# Nanobody replacements at the surface of MT1294

The target is MT1294, an uncharacterized helix-turn-helix transcriptional regulator from Mycobacterium tuberculosis: MAGTDWLSARRTELAADRILDAAERLFTQRDPASIGMNEIAKAAGCSRATLYRYFDSREALRTAYVHRETRRLGREIMVKIADVVEPAERLLVSITTTLRMVRDNPALAAWFTTTRPPIGGEMAGRSEVIAALAAAFLNSLGPDDPTTVERRARWVVRMLTSLLMFPGRDEADERAMIAEFVVPIVTPASAAARKAGHPGPE

The starting binder is a 118-residue nanobody: EVQLVESGGGLVQPGRSLTLSCAASGFEDDVFYEGWYRQAPGKQRELVAAIYGPSTRYADSVKGRFTISRDNAKNSIYLQMNSLRPEDTALYYCAAFGIHPYEFNQYWGQGTQVTVSS

Predicted starting complex, target first:
């Protein structure tokens, strides 16, 4: 229902966003795996019943949080690479910036710690939303077969989650791994010839 | 249909000023980045200035001389170019980037020529 539900849908998104902000404050303080729905409701200033109206499980809330942050991250990445012309360099900078941004945000970094079964990798690997955003980014580098782009998107997500859970020796080592083994495989063959809508030639 | 229409280009003498305008229409939503790019003959397109949220960004070669601004009521962005130099000669493009919900969309204008010469 587009027209008559618009205000109700918008109020629902604003309330859901406030609940996720409260959850984020808790995720900054503790392992997200240990935080329950009662604590989130209390931090959000709402009843448990109200919380469950927006998120019908802890897993649904966690997934919604990760999707929200993935979209925010995507916007930040696009701004960061706005002046980077070469497709391979856009990809390298995007990946290394993603790693840095997740690690620098305590609420996000906590999802990928190796001291407990890290749930961030499982959530990211299972998320169709994250895969779709990754595929959309890869499509922006140049036209390619949709089935190939879908596989590359899942591969990139897998590689990112692996590095978030099991960091390289340092940032230089990680950059070398990405430049040698990820970027060449994932960059579309047509990127050198395609620049429509993308700044600069190759 | 999304449209970005640049205007304000022309021939000017070194040291003079120009204001470029970009009128935007047809956007669905969630445009999070707007900017000006330029491309001189034989060179790569480069970012000149961008505005995104509360922030602005400028190429080093234009910092202090150029100013980007937005008029939300007119759905337009502007580039004020002061102290123009011959190396500023280029085709200037307006660009806007959006995300929604599973797409990264990049929109480009047709460009407006700026020529700085005696």
């Amino acid at each position: 229902m587009a027209g008559t539900d618009w205000l109700s849908a918008r109020r629902t998104e604003l309330a859901a966003d406030r609940i996720l902000d409260a959850a984020e404050r808790l995720f900054t303080q503790r392992d997200p795996a240990s935080i329950g729905m009662n604590e989130i409701a209390k931090a959000a200033g709402c009843s448990r019943a109200t919380l469950y109206r927006y998120f019908d499980s802890r897993e649904a809330l966690r997934t919604a949080y990760v999707h929200r942050e993935t979209r925010r991250l995507g916007r930040e990445i696009m701004v960061k690479i706005a002046d980077v012309v070469e497709p391979a360099e856009r990809l390298l900078v995007s990946i290394t910036t993603t790693l840095r941004m997740v690690r620098d945000n305590p609420a996000l970094a906590a999802w990928f710690t190796t001291t407990r079964p890290p749930i961030g990798g499982e959530m990211a690997g299972r998320s169709e939303v994250i895969a779709a955003l990754a595929a959309a980014f890869l499509n922006s580098l140049g036209p390619d077969d949709p089935t190939t782009v879908e596989r590359r998107a899942r591969w990139v997500v897998r590689m990112l989650t692996s590095l978030l859970m099991f960091p390289g020796r340092d940032e230089a080592d990680e950059r070398a791994m990405i430049a040698e083994f990820v970027v060449p495989i994932v960059t579309p063959a047509s990127a050198a010839a395609r620049k429509a809508g993308h700044p600069g030639p190759e | 249909e999304v449209q970005l229409v640049e205007s304000g280009g022309g021939l000017v003498q070194p040291g003079r000023s120009l204001t470029l305008s970009c009128a935007a229409s047809g956007f669905e939503d969630d445009v999070f980045y707007e900017g000006w790019y330029r491309q001189a003959p034989g060179k790569q397109r480069e970012l000149v200035a961008a505005i995104y949220g509360p922030s602005t960004r400028y190429a080093d070669s234009v910092k202090g001389r150029f100013t980007i601004s937005r008029d939300n009521a007119k759905n337009s962005i502007y580039l004020q170019m002061n102290s123009l130099r011959p190396e500023d000669t280029a085709l200037y493009y307006c660009a806007a980037f959006g995300i929604h919900p599973y797409e990264f969309n990049q929109y480009w204008g047709q460009g407006t020529q700026v020529t700085v010469s005696s």

The site centers on two target helices, one bearing Arg71, Gly74, Arg75, Met78 and Val79, the other Val129, Ala132, Leu133 and Ala136. Target Ala82 and Asp83 lie in a loop just past the first helix. Numbering runs sequentially along each chain and follows no antibody scheme. All structures and binding effects here are computed predictions, not measurements. Each mutant is made from the best design so far, called the parent, and compared with it.

1. What does Tyr33Val + Glu103Ser do to the starting binder? It brings a large predicted loss, and the parent stays. Binder Tyr33, in CDR1, rests against target Ala82, while Glu103 in CDR3 only grazes target Ala136. The mutant cannot be placed reliably on the target, so its contacts offer no explanation, and neither replacement can be blamed alone.

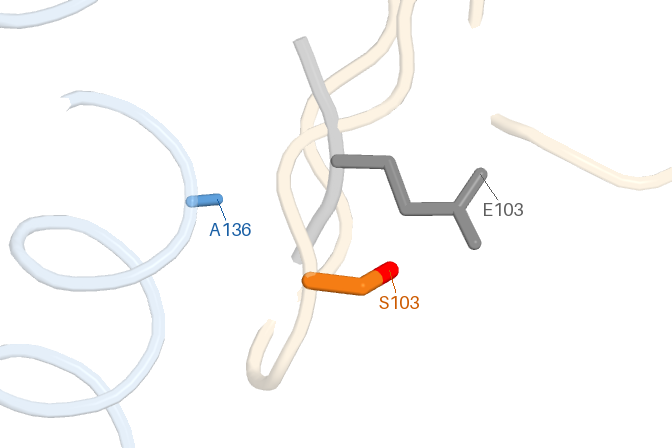
Glu103Ser is shown with the old side chain in gray, the new one in orange and target Ala136 in blue. Only one of the repeated predictions is pictured each time, with dashes for its possible hydrogen bonds; the text counts only contacts that most of the models share.

2. How does Asp30Val + Phe97Met + Glu103Met fare? Predicted affinity is about the same, and the parent is kept. In CDR1, Val30 gives up a salt bridge to target Arg75. In CDR3, Met97 retains target Met78 and adds Ala82, while Met103 stays peripheral. The binder's framework also picks up target Gly197 and Pro199, so gains and losses may cancel.

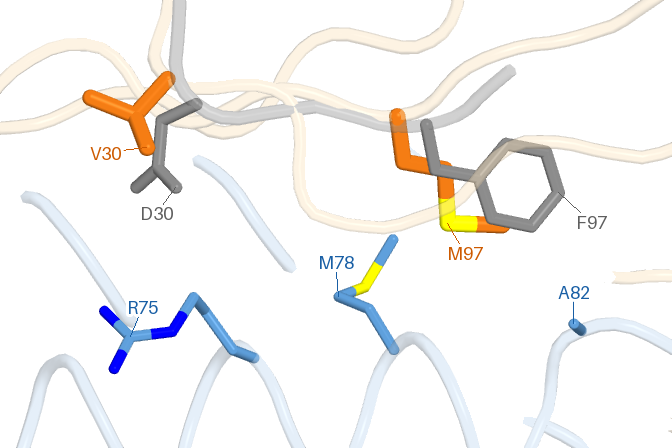
Phe97Met and Asp30Val are shown with target Arg75, Met78 and Ala82.

3. What follows from Phe104Leu alone? It is favored by the calculation and becomes the parent. In CDR3, Phe104 lies against target Gly74, Met78 and Ala136, whereas Leu104 meets Met78 and Leu133. Both side chains are hydrophobic, so the smaller, branched one probably fits better between the two helices.

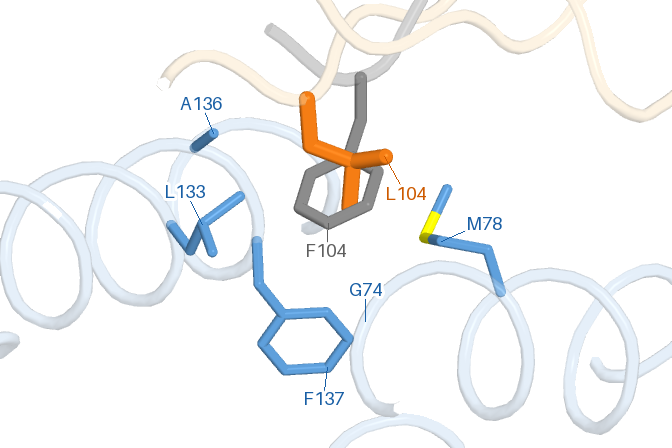
Phe104Leu is shown with target Gly74, Met78, Leu133, Ala136 and Phe137.

4. How does Val31Glu + Pro54Thr compare with this parent? It is far less likely to bind, by the model, and is dropped. Neither Val31 in CDR1 nor Pro54 in CDR2 has a consistent target contact, and the mutant finds no dependable pose. Added charge or altered loop shape could be responsible, but the contacts do not say.

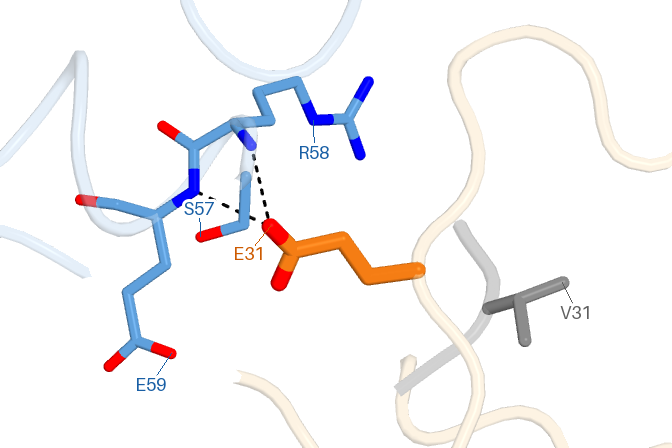
Val31Glu is shown near target Ser57, Arg58 and Glu59, with the parent laid onto the mutant's pose.

5. What is the effect of Arg57Lys + Tyr102Asp? Predicted affinity is lower, so the parent stands. In CDR2, Lys57 keeps the arginine's salt bridge to target Asp83 but loses its hydrogen bond to the Val79 backbone. In CDR3, Asp102 still touches target Val129 and adds a salt bridge to Arg71. The new charge pair apparently fails to repay the lost hydrogen bond, the lost ring, or both.

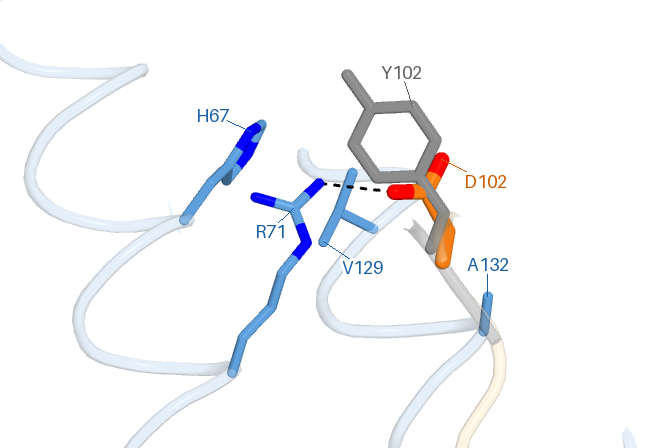
Tyr102Asp is shown with target His67, Arg71, Val129 and Ala132.

6. Where does Tyr33Val + Arg57Lys + Ile99Phe lead? It leads to a large predicted loss and is set aside. In the parent, binder Tyr33 contacts target Ala82, binder Arg57 holds target Val79 and Asp83, and Ile99 in CDR3 leans on target Arg71. All three binding loops change at once, and with no trustworthy pose the cause stays open.

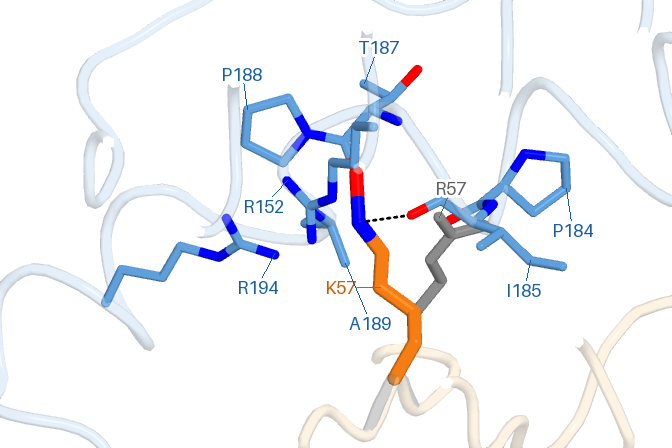
Arg57Lys is shown near target Arg152, Pro184, Ile185 and Arg194, with the parent laid onto the mutant's pose.

7. What does Tyr102Asp do by itself? It is strongly disfavored by the calculation and is not kept. Binder Tyr102 rests on target Val129, and the mutant has no reliable placement. A short, charged side chain plausibly suits this nonpolar spot poorly, though the contacts do not explain why the loss is milder alongside Arg57Lys in mutant 5.

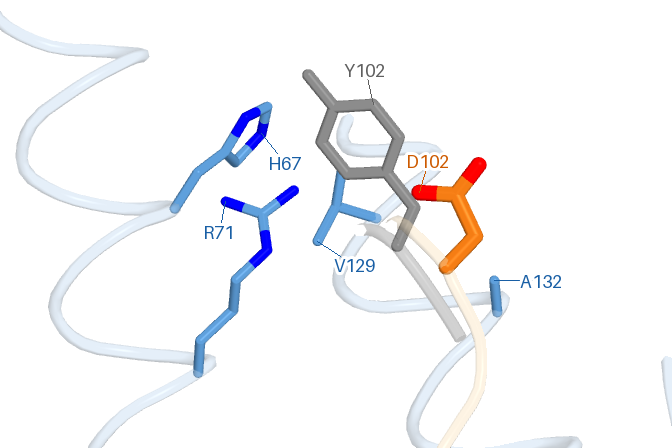
Tyr102Asp appears beside target His67, Arg71, Val129 and Ala132.

8. How does Tyr52Ser + Arg57Lys + Phe97Trp turn out? It gives a slight predicted gain, and all three replacements pass into the new parent. The binder shifts, and position 52 in CDR2 trades target Val79 for Arg75. Binder Lys57 lies along target Val79 and Lys80, hydrogen-bonds to the Lys80 backbone and keeps the Asp83 salt bridge, while binder Trp97 stays on target Met78. The smaller serine may leave room for this repositioning, but no single replacement can take the credit.

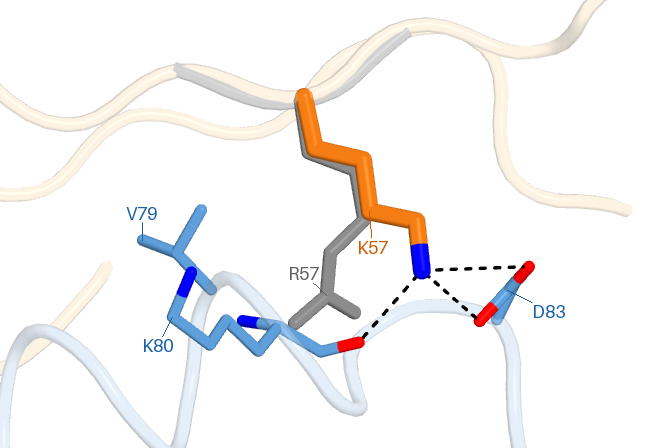
Arg57Lys is shown with target Val79, Lys80 and Asp83, with the parent laid onto the mutant's pose.

9. What comes of Pro54Thr + Tyr102Asp? The mutant is less likely to bind, by the model, and the parent remains. In the shifted parent, binder Tyr102 covers target Ala132 and Ala135 and makes backbone hydrogen bonds with Ala132 and Asn139. Asp102 keeps only the packing against Ala132. Binder position 54 has no lasting contact either way, which points to position 102 as the likelier cause.

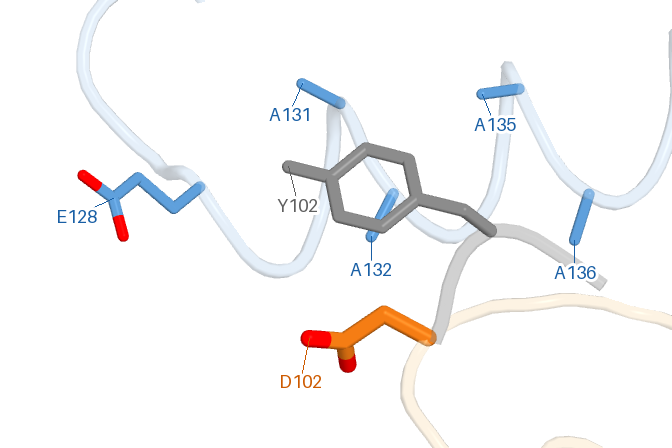
Tyr102Asp is shown with target Glu128, Ala131, Ala132, Ala135 and Ala136.

10. What happens with Ser52Tyr + Glu103Ile + Leu104Ser? Predicted affinity is far lower, and the mutant is discarded. The parent's Leu104 sits against target Met78, Ala136 and Ser140, its Ser52 meets target Arg75, and its Glu103 is marginal. No credible pose emerges. Serine at 104 may strip away hydrophobic packing and tyrosine at 52 may crowd the shifted interface, but these effects are not separated.

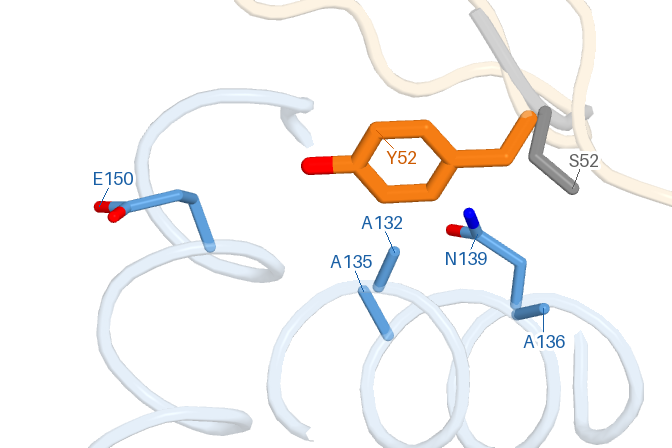
Ser52Tyr is shown near target Ala132, Ala135, Ala136 and Asn139, with the parent laid onto the mutant's pose.

11. How does the current parent take Tyr102Asp alone? The result is a predicted loss, and nothing is carried forward. Binder Asp102 merely brushes target Ala132 and Ala136, without the tyrosine's packing or backbone hydrogen bonds. A salt bridge from binder Asp30 to target Arg71 appears but does not seem to compensate. The resemblance to mutant 9 suggests that Pro54Thr matters little there.

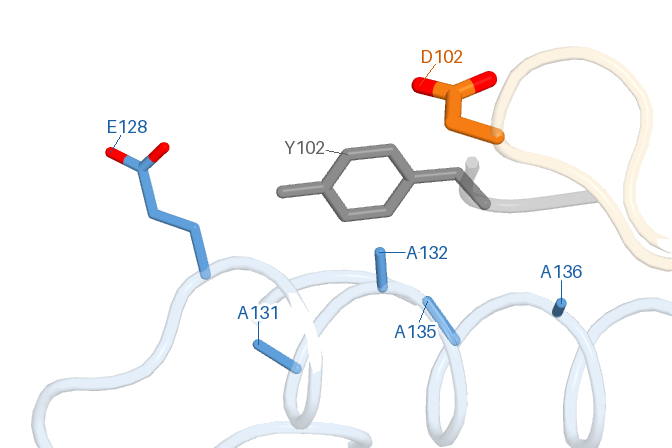
Tyr102Asp appears beside target Glu128, Ala131, Ala132, Ala135 and Ala136.

12. What does the calculation make of Phe32Trp + Ala50Phe + Glu103Lys? It strongly disfavors the mutant, leaving the parent in place. Phe32 in CDR1 nestles against target Gly74, Arg75 and Met78. Ala50 in CDR2 just reaches target Val79 and Ala82, as binder Glu103 does target Ala136. Two bulkier side chains might overfill the interface, and the charge reversal might contribute, but there is no dependable pose to check.

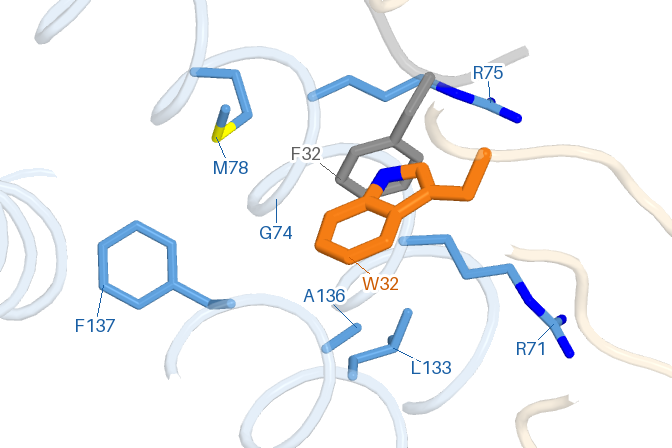
Phe32Trp is shown among target Arg71, Gly74, Arg75, Met78 and Leu133.

13. What is the outcome of Tyr33Val + Pro101Tyr? Predicted affinity is higher, and this mutant becomes the parent. Binder Val33 keeps target Met78 and Val79 but releases Ala82. In CDR3, Pro101 grazes target Ala132, while Tyr101 has no steady partner. Contacts are lost here, so they do not explain the gain, which might reflect a changed loop shape. Tyr33Val also occurs in mutants 1 and 6, both large predicted losses, so its worth cannot be judged apart from its context.

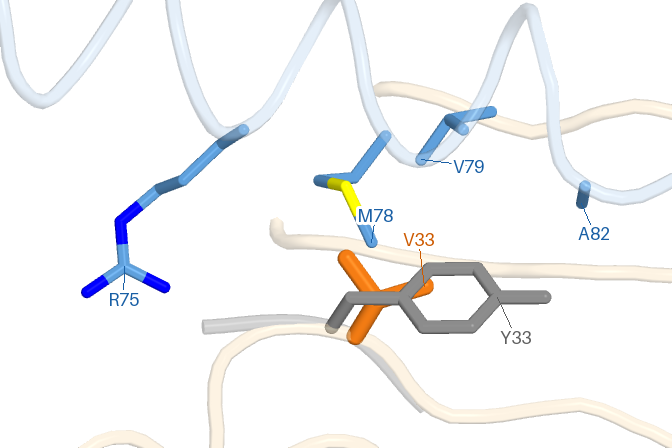
Tyr33Val is shown with target Arg75, Met78, Val79 and Ala82.

14. How does Ile51Leu + Thr56Phe + Tyr102Ile compare? It is disfavored by the calculation and is not adopted. Both CDR2 positions only skim target Val79, before and after. Binder Tyr102 now contacts target Ala132 and Leu133, whereas Ile102 reaches only Ala132. The hydrogen bond from binder Ser55 to target Glu76 also goes, as does the contact of binder Phe32 with target Gly74, so several small losses may add up.

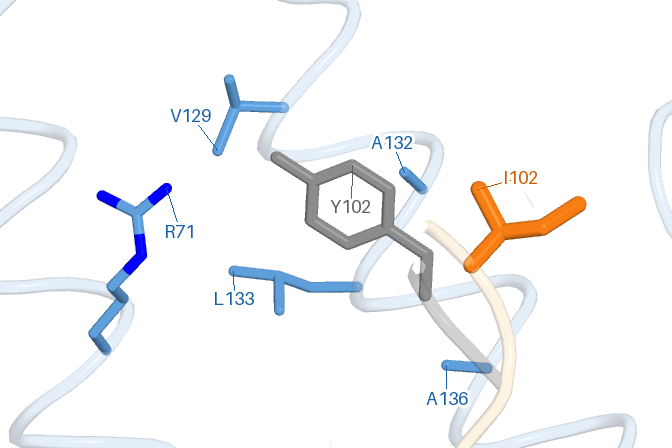
Tyr102Ile is shown with target Arg71, Val129, Ala132, Leu133 and Ala136.

15. What results from Phe32Asp + Tyr102Asp? The mutant is far less likely to bind, by the model, and the parent holds. Binder Phe32 covers target Gly74, Arg75 and Met78, and binder Tyr102 covers target Ala132 and Leu133. With both rings exchanged for carboxylates, no convincing pose remains. Burying charge against largely nonpolar surface is costly, which is a plausible reason.

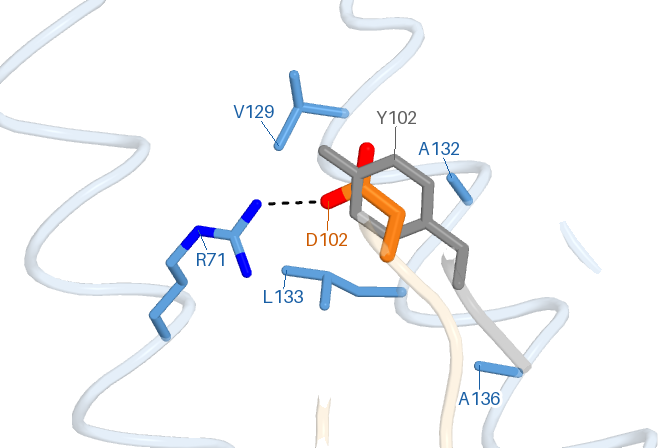
Tyr102Asp is shown with target Arg71, Val129, Ala132, Leu133 and Ala136.

16. How does Ser52Tyr + Ser55Asp + Gln106Glu fare? It suffers a large predicted loss and is dropped. In CDR2, Ser52 lightly touches target Arg75 and Val79, and Ser55 hydrogen-bonds to target Glu76 and rests on Val79. In CDR3, Gln106 hydrogen-bonds to the backbone of target Gly197. The mutant cannot be placed with confidence. Repulsion between binder Asp55 and target Glu76, crowding by the tyrosine and loss of the glutamine's hydrogen bond are all possible causes.

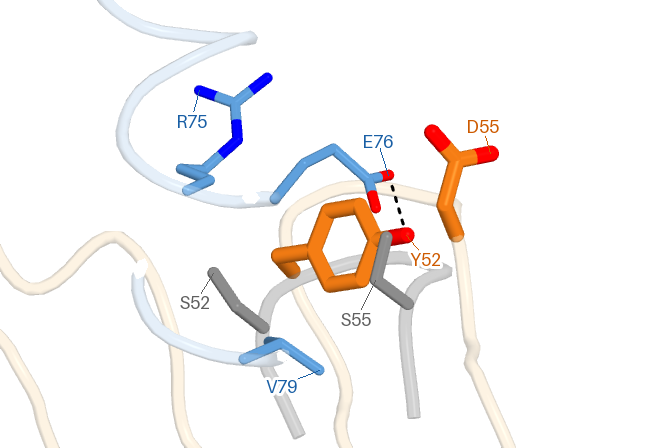
Ser52Tyr and Ser55Asp are shown with target Arg75, Glu76 and Val79.

17. What does Tyr102Asp alone do in the parent carrying Val33 and Tyr101? Predicted affinity is essentially unchanged, and the parent is retained. Binder Asp102 leaves target Ala132 and Leu133 and only grazes Ala136. Meanwhile, framework Tyr93 gains target Pro199, and framework Trp108 hydrogen-bonds to the backbone of target His198, perhaps offsetting the loss. This result implicates Phe32Asp in mutant 15, at least when Asp102 is present.

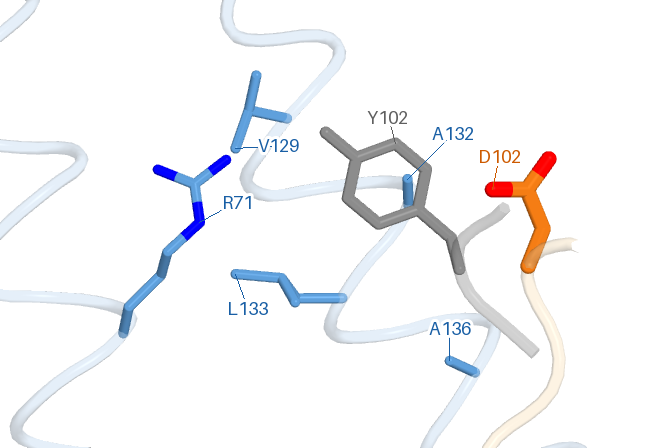
Tyr102Asp appears beside target Arg71, Val129, Ala132, Leu133 and Ala136.

18. What happens with Val31Glu + Tyr102Asp? The pair is strongly disfavored by the calculation, and the parent stays. Binder position 31 only brushes target Arg75 as either residue, and binder Asp102 trades packing on target Ala132 and Leu133 for faint contact with Ala136 and Asn139. The binder moves, and its Phe32 loses target Gly74, Arg75 and Met78. Comparison with mutant 17 points to Val31Glu, perhaps because another negative charge unsettles an already acidic CDR1.

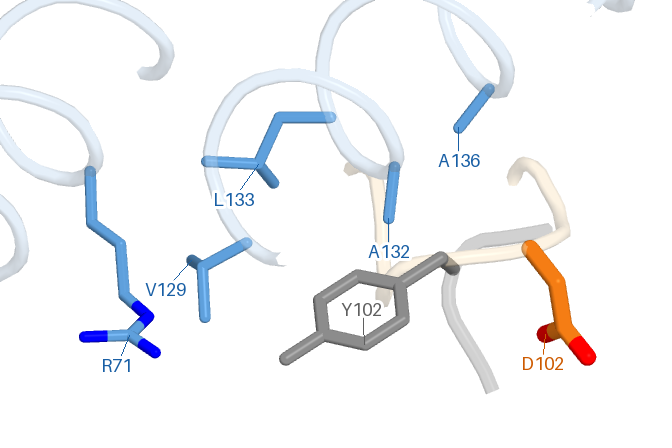
Tyr102Asp is drawn with target Arg71, Val129, Ala132, Leu133 and Ala136.

The best design overall is mutant 13, which differs from the start by Tyr33Val + Tyr52Ser + Arg57Lys + Phe97Trp + Pro101Tyr + Phe104Leu. Its predicted affinity is far higher than the starting binder's, and its interface is modelled with moderate confidence. Its sequence is: EVQLVESGGGLVQPGRSLTLSCAASGFEDDVFVEGWYRQAPGKQRELVAAISGPSTKYADSVKGRFTISRDNAKNSIYLQMNSLRPEDTALYYCAAWGIHYYELNQYWGQGTQVTVSS

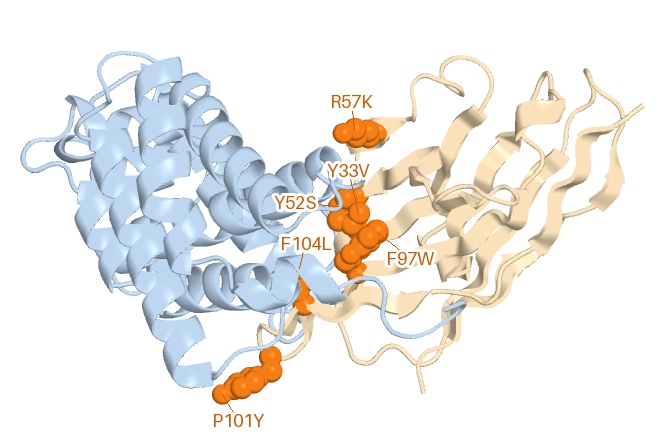
The whole final complex is shown with the target in pale blue, the binder in pale orange and the side chains that differ from the start as orange spheres.

The predictions favor a binder that surrounds target Met78 with hydrophobic side chains, here Phe32, Val33, Trp97 and Leu104. Leucine over phenylalanine at 104 is the only gain traced to a single replacement. Beside this core, the favored design has a small residue at 52, a neutral hydrogen-bonding Ser55 facing target Glu76, and a positive side chain at 57 paired with target Asp83. Binder Tyr93, Gln106 and Trp108 add contacts with the target's C-terminal tail. Tyrosine is the safest choice at binder position 102, facing target Ala132 and Leu133, since aspartate there is disfavored in two parents and merely neutral in the last.

The predictions argue against acidic residues at binder positions 31 and 32. Less certainly, because these come only in combinations, they also argue against serine at 104, aspartate at 55, extra bulk at 32 and 50, and a return to tyrosine at 52 once the binder has shifted.